# A minibinder for a 4'-phosphopantetheinyl transferase domain

The target is a 4'-phosphopantetheinyl transferase domain-containing protein from Cafeteria roenbergensis.

Target sequence: MIGGAVRSIGADVCHSGRVMRVWRRYGRRFETRSLHPNEVAALRSLEREGADEDRIATFLGGRWAAKEAVYKAVGGYRLLFPEIEVVAAAAAASDEVVRMPQPLVTLPLSGFGPRIKLHGASLAAAEAMGVKKVLLSLSHDASTIFAVAAALEAHGRS

Starting binder: DDEADRLFQLLFEEAYERHKDNPEASFDAMIEVDFAYDDIVDDDDLDDEEKIARLQEALEEIRRSPRR

Predicted starting complex, target first:
């Protein structure tokens, strides 16, 4: 009914400690190959806040799991992890005031969860595949992170 | 330049495809591709043709490796 049809789904499980160990060993080399610049900025903000290792590991693991889930959902080839940006919910951007309208249901439009933004050659590749949008859901329990991505195409007779 | 980019994508995709049902192996293989690529393209002792040849050799090696 709404918008696009689901073309494909990708899921990934990531143990955040494994990603954390790679980051501790390789630092910026890992960041450059795996993260969008905005995600690197978010990581730096976590460090400035004094985030402990578990929070940093969850951040890094979540980014990796999300990117691999997106990679699976779109088809893998021609995507680059730095071009798959996991965007934090808009509520974290400012003094957001959330007003409940008289119609109570604010469907995903008020979405507080993370989103996917594709950039550069990866965006072009996804568009060539007929992918209009990529939805993301992240969940974690202790050091285990689960990501599901859904690649949507335009609804109808494509 | 463009050829090196294409070889990276093939290496990364191959690492993914060979291990996609084993998340730990997939992570390890994809990370190995990232760093092998950087080590080759950042090697000042190699000219562009040598870098391409080394990337092609790496791709052949992944394709010969057992799946996990």
């Amino acid at each position: 009914m709404i918008g696009g049809a689901v073309r494909s789904i990708g899921a990934d499980v990531c143990h955040s400690g494994r990603v954390m160990r790679v980051w501790r060993r390789y630092g910026r080399r890992f960041e450059t190959r795996s993260l969008h610049p905005n995600e690197v900025a978010a990581l730096r903000s976590l460090e400035r806040e004094g985030a402990d290792e578990d929070r940093i590991a969850t951040f890094l693991g979540g980014r990796w799991a999300a990117k691999e889930a997106v990679y699976k959902a779109v088809g893998g080839y021609r995507l680059l992890f730095p071009e798959i940006e996991v965007v934090a919910a808009a509520a974290a951007a400012s003094d957001e005031v959330v007003r409940m309208p008289q119609p109570l249901v604010t469907l995903p439009l008020s979405g507080f969860g993370p989103r996917i933004k594709l950039h550069g050659a990866s965006l072009a590749a996804a568009e060539a595949m007929g992918v209009k949008k990529v939805l993301l859901s992240l969940s974690h329990d202790a050091s285990t992170i689960f990501a599901v991505a859904a690649a949507l195409e335009a609804h109808g007779r494509s | 330049d463009d050829e090196a980019d294409r070889l990276f994508q093939l290496l990364f995709e191959e690492a993914y495809e060979r291990h996609k049902d084993n998340p730990e192996a997939s992570f390890d293989a994809m990370i190995e591709v990232d760093f092998a690529y950087d080590d080759i393209v950042d090697d000042d002792d190699l000219d562009d043709e040598e870098k391409i040849a080394r990337l092609q050799e790496a791709l052949e090696e992944i394709r010969r490796s057992p799946r996990r």

All structures and effects on binding described here are a model's estimates, and none has been measured.

## Aromatic side chains of the binder's helices

The first mutant combines F8L, K20R, F27M and D28F, and is computed to be strongly unfavorable. In the parent, the starting design, Phe8 lies against target Arg33 and Leu80, Lys20 grazes target Lys72, and Phe27 covers target Arg18, Val19, Val22 and Trp64. Binder Asp28 forms a salt bridge with that same Arg18. The mutant, which the model cannot place reliably, gives up aromatic surface and a charge pair together, so no single substitution can be blamed.

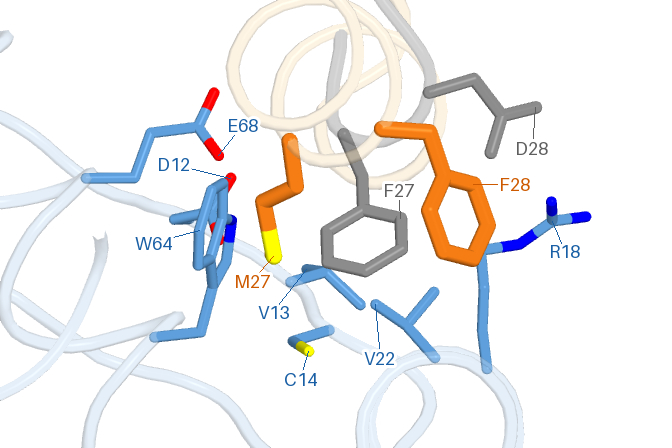
F27M and D28F overlaid on the parent's pose near target Arg18, Val22 and Trp64, with old side chains gray, new ones orange and target residues blue. These views use one predicted model apiece and draw its polar contacts as dashes; the text counts only contacts that most of the models share.

F8E, F12M, Y16W and K20V together bring a large predicted loss, with no dependable binding geometry. The parent's first helix lays Phe12 against target Tyr71 and Phe81, and Tyr16 against target Tyr71 and Lys72. Reshaping both while replacing binder Phe8 with a charged residue may spoil that helix's fit.

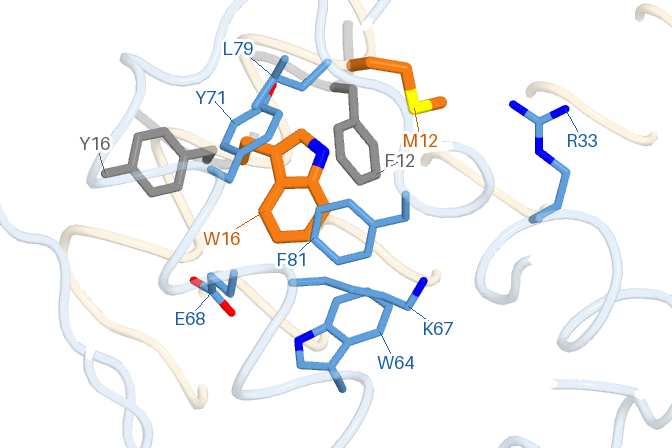
Y16W and F12M overlaid on the parent's pose near target Glu68, Tyr71 and Phe81.

## The central patch and the first helix

I31V makes the binder more likely to bind, by the model. In the second helix, Ile31 touches target Val22, Phe30 and Trp64; valine, one carbon smaller, keeps only Trp64. Binder Phe27 now reaches target Phe30, suggesting that the smaller residue lets its neighbor settle into this hydrophobic patch. The mutant becomes the parent.

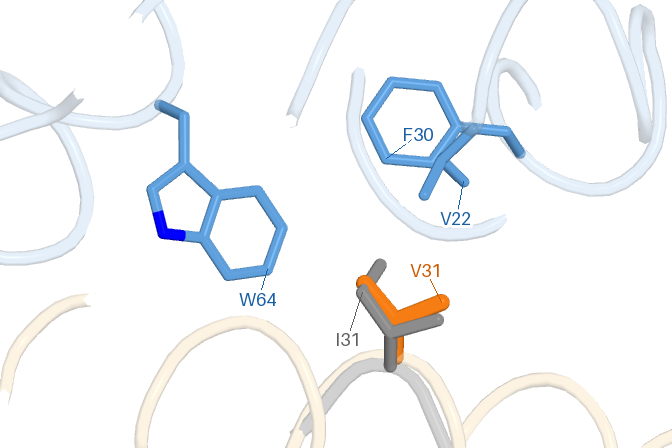
I31V with target Val22, Phe30 and Trp64.

E13A is computed to be favorable and is also carried forward. Both glutamate and alanine touch target Tyr77 and make a backbone hydrogen bond to target Tyr71, so the contacts do not explain the gain. Alanine's strong preference for helices may contribute.

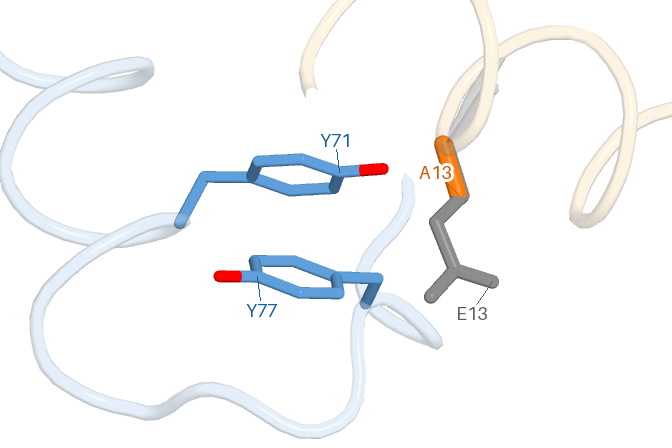
E13A with target Tyr71 and Tyr77.

With F8Q comes a predicted loss. Glutamine keeps the contact with target Leu80 but loses Arg33, perhaps because an amide is a poorer partner for arginine than an aromatic ring. Elsewhere, binder Val31 gains target Phe30, but binder Phe35 leaves target Val22 and binder Glu17 loses its hydrogen bond to target Tyr77. Phe8 stays.

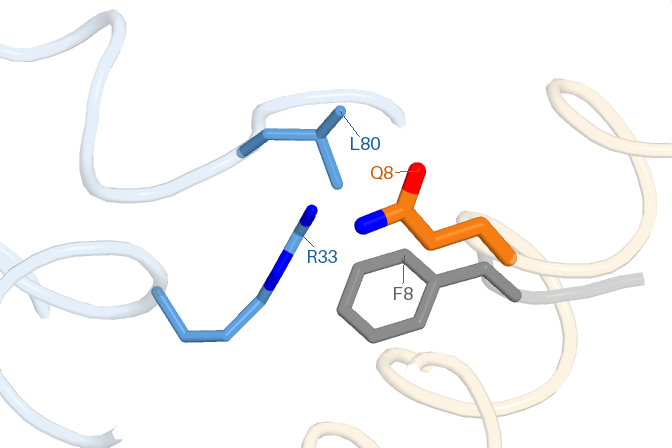
F8Q with target Arg33 and Leu80.

The mutant carrying Q9A, A13Q, S26A and V31Y is far less likely to bind, by the model, and its placement is uncertain. Alanine cannot make the side-chain hydrogen bonds that run from binder Gln9 to the backbone of target Arg78 and from binder Ser26 to target Glu68. Binder positions 13 and 31 also grow where shrinking helped. Any of these could matter.

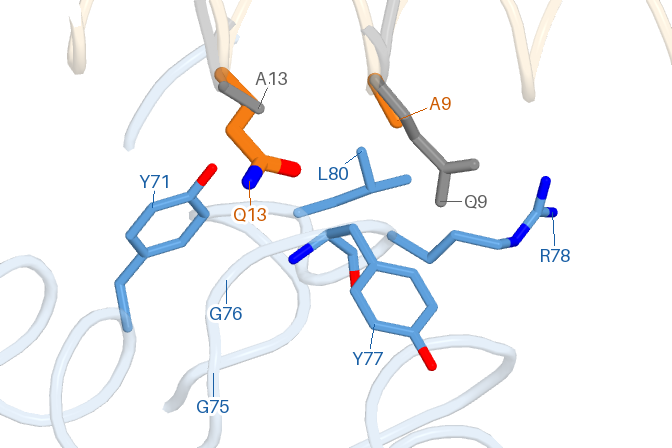
A13Q and Q9A near target Tyr71, Tyr77 and Arg78.

Y16H alone is computed to be highly unfavorable, leaving no well-defined complex. In the parent, Tyr16 spans target Glu68, Tyr71, Lys72 and Tyr77. Histidine's smaller, more polar ring probably cannot cover the same surface.

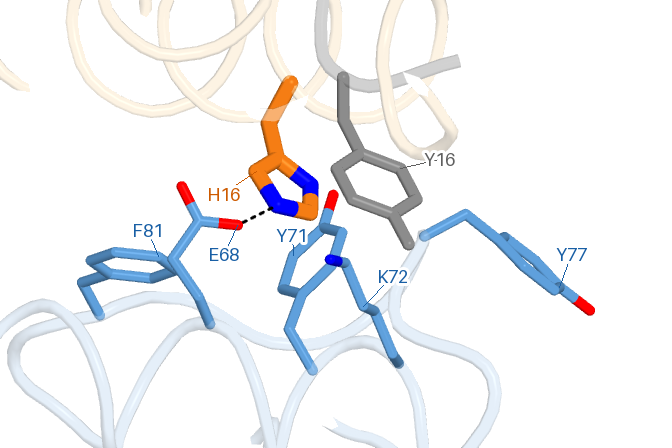
Y16H with target Glu68, Tyr71, Lys72 and Tyr77.

## The second helix and the target's arginines

A large predicted loss follows E24Y. Binder Glu24 rests against target His15 and Arg18 and forms a salt bridge with the arginine, whereas tyrosine retains only His15. The negative charge appears to be important at this end of the helix.

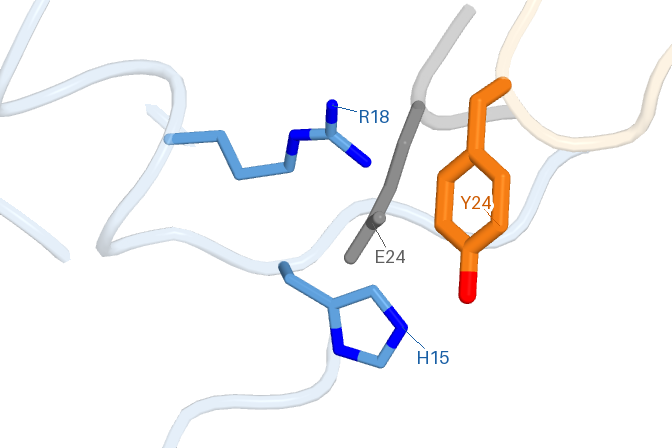
E24Y with target His15 and Arg18.

Y37W leaves the binder much less likely to bind, by the model. Either ring lies against target Arg33, so the contacts offer no explanation; the bulkier indole may simply be harder to accommodate.

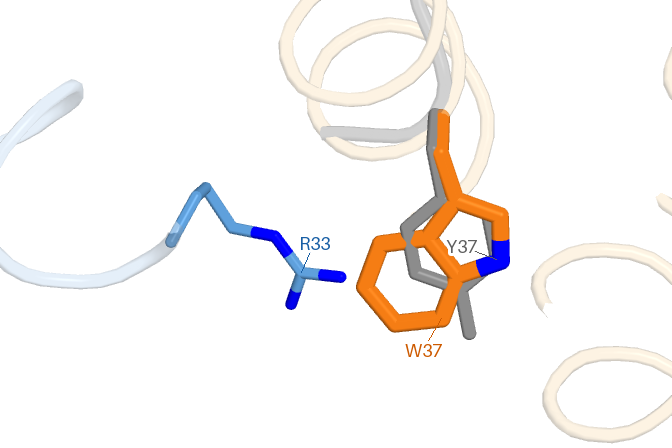
Y37W with target Arg33.

D34E is computed to be roughly neutral. Glutamate keeps aspartate's charge and its contact with target Arg33, and the longer side chain adds a hydrogen bond to target Ser34. That extra bond brings no clear benefit, and the parent keeps Asp34.

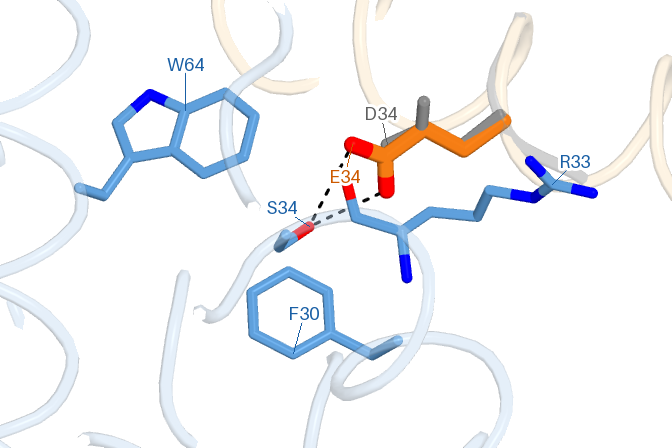
D34E near target Arg33 and Ser34.

For F35W, the predicted loss is large. Binder Phe35 nestles among target Val22, Tyr26, Arg29 and Phe30, with a backbone hydrogen bond to Arg29. The mutant has no reliable docked position, which suggests that tryptophan is too large for this site.

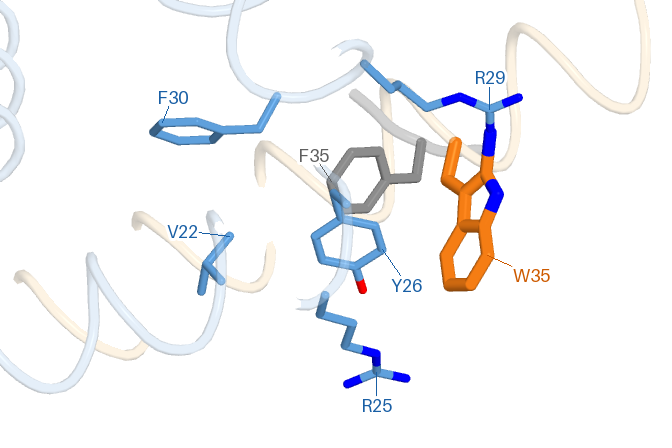
F35W with target Val22, Tyr26, Arg29 and Phe30.

## Contacts along both helices

A13I is computed to be very unfavorable, and the model cannot settle on a complex. The parent's Ala13 lies close to target Tyr71 and Tyr77. Flexible glutamate was accommodated here, though less well than alanine, so isoleucine's branching next to the backbone may be the difficulty.

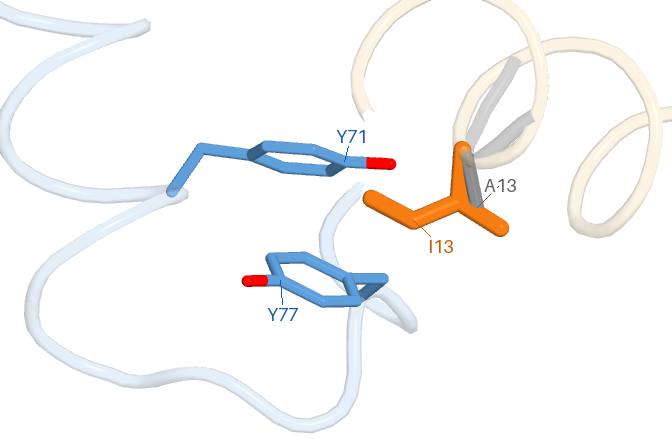
A13I overlaid on the parent's pose near target Tyr71 and Tyr77.

D39P produces a steep predicted loss and an uncertain binding mode. It removes the salt bridge between binder Asp39 and target Arg29. Proline also lacks the backbone NH that a helix uses for hydrogen bonding, so either the missing charge or a distorted helix could be responsible.

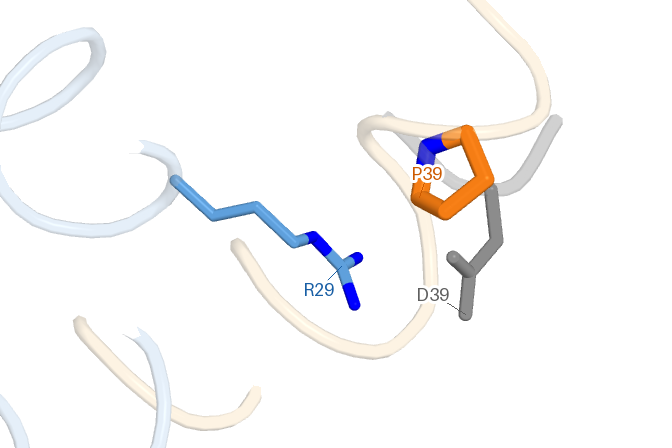
D39P overlaid on the parent's pose near target Arg29.

With Y16H, S26H, F35V and Y37W, the binder is far less likely to bind, by the model, and has no trustworthy placement. Y16H and Y37W were each very unfavorable alone. The result therefore says little about replacing binder Ser26, the partner of target Glu68, or about shortening binder Phe35.

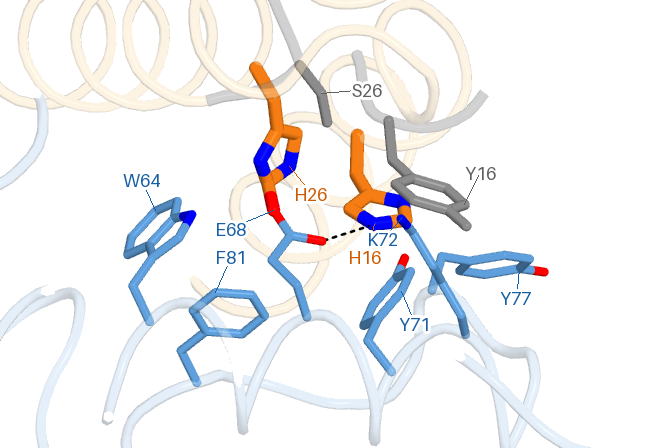
Y16H and S26H near target Trp64, Glu68, Tyr71 and Lys72.

The combination of F8Y, F27L, M30A and D34K is a large predicted loss, again without a reliable complex. Binder Phe27 and Met30 both contact target Trp64, with Met30 extending to target Tyr71 and Phe81, so shrinking them probably leaves a gap. Binder Lys34 would also face a like charge in target Arg33, and binder Tyr8 adds a hydroxyl near it. These effects cannot be separated.

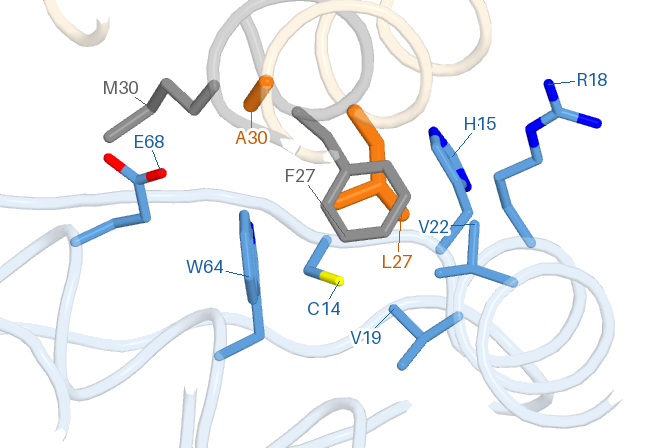
F27L and M30A near target Arg18, Val19, Val22 and Trp64.

Q9L, E17D, M30N and D38N are jointly computed to be strongly unfavorable, and the mutant's position is unresolved. Binder Asn30 puts a polar amide where methionine met aromatic rings, and binder Asn38 lacks the charge that paired with target Arg33. The hydrogen bonds from binder Gln9 to target Arg78 and from binder Glu17 to target Tyr77 may be lost as well.

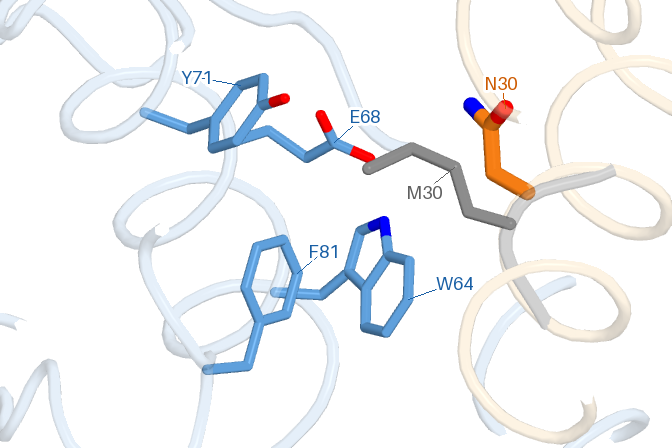
M30N with target Trp64, Glu68, Tyr71 and Phe81.

## The sites around target Tyr26 and Tyr77

F35Y makes binding much less likely, by the model, which finds no convincing complex. Only a hydroxyl is added to the ring that sits among target Val22, Tyr26, Arg29 and Phe30. Taken with the tryptophan result, this suggests little room for anything larger or more polar than phenylalanine.

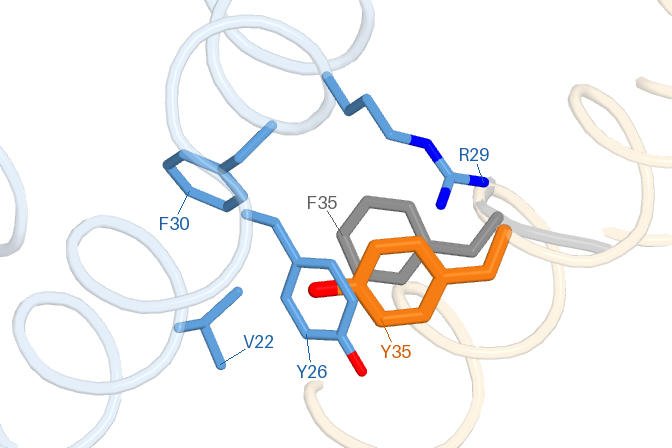
F35Y overlaid on the parent's pose near target Val22, Tyr26, Arg29 and Phe30.

E17N is computed to be unfavorable. Binder Glu17 touches target Tyr77 and hydrogen-bonds to it, while the shorter asparagine makes no lasting contact with the target. Binder Tyr16 also loses Tyr77, so the longer residue may help hold that ring against the first helix.

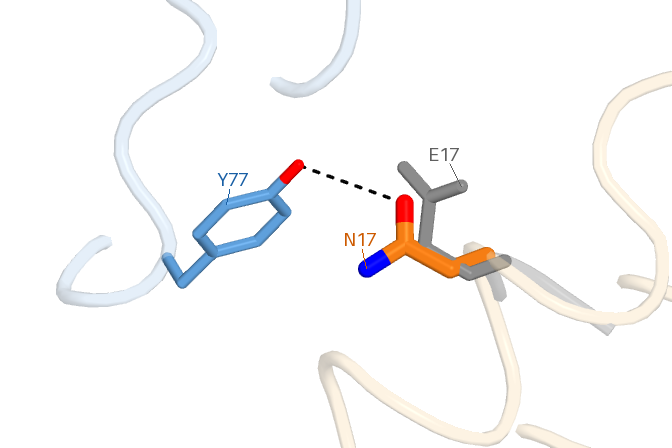
E17N with target Tyr77.

R6E, Q9V, M30L and F35M together give a predicted gain, and all are kept. Binder Arg6 had no persistent target contact, but Glu6 forms a salt bridge with target Arg78. Binder Val9 rests against that arginine in place of glutamine's hydrogen bond to its backbone. Binder Leu30 keeps target Trp64 while releasing Tyr71 and Phe81. Binder Met35 keeps target Tyr26 and Arg29, including the backbone hydrogen bond, but gives up Phe30 and Val22, the latter now touched by binder Val31. Target Tyr77 loses its contact with binder Ala13 and its hydrogen bond with binder Glu17. The new charge pair is a plausible source of the gain, but no mutant tests it alone.

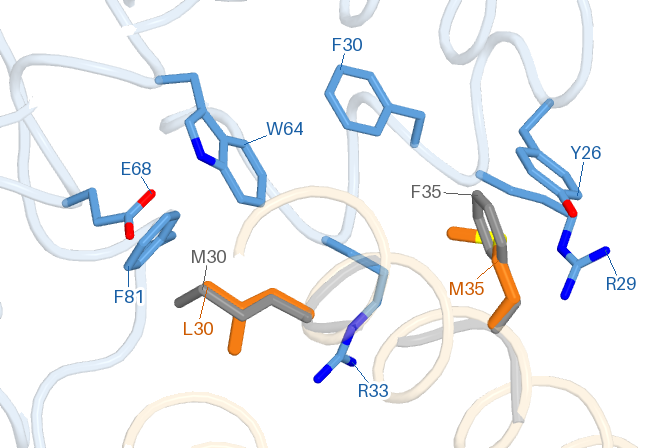
F35M and M30L near target Tyr26, Arg29, Phe30 and Trp64.

## What the target asks of a binder

This last mutant is the best design overall, carrying R6E, Q9V, E13A, M30L, I31V and F35M. Its interface is modelled with confidence, and it is far more likely to bind than the starting design, by the model.

Final binder: DDEADELFVLLFAEAYERHKDNPEASFDALVEVDMAYDDIVDDDDLDDEEKIARLQEALEEIRRSPRR

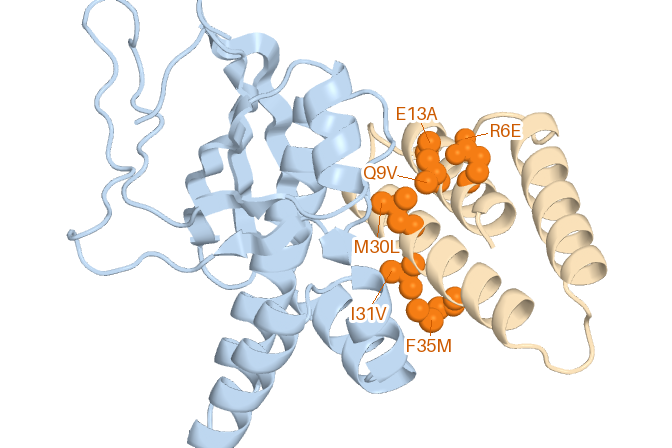
The final complex, with the target pale blue, the binder pale orange and side chains that differ from the start as orange spheres.

The predictions favor a hydrophobic center edged with acidic residues. On the binder's first helix, Phe8 meets target Arg33 and Leu80, Phe12 meets Tyr71 and Phe81, and Tyr16 spans Glu68, Tyr71, Lys72 and Tyr77. On the second, binder Phe27, Leu30, Val31 and Met35 cover the surface around target Val22, Tyr26 and Trp64. Binder positions 13 and 31 do best with compact alanine and valine, and position 35 accepts phenylalanine or, alongside other changes, methionine.

Around this center, binder Glu6 pairs with target Arg78, Glu24 and Asp28 with Arg18, Asp34 and Asp38 with Arg33, and Asp39 with Arg29. Binder Ser26 hydrogen-bonds to target Glu68, and binder Glu17 reaches target Tyr77. Among these polar positions, single substitutions support keeping 17, 24 and 39 as they are, while 34 takes either acid.

The predictions argue against glutamine at binder position 8, histidine at 16, isoleucine at 13, enlarged rings at 35 or 37, and proline at 39. Added bulk brings no predicted gain in any single substitution tried, so a close fit and matched charges appear to count for more than size.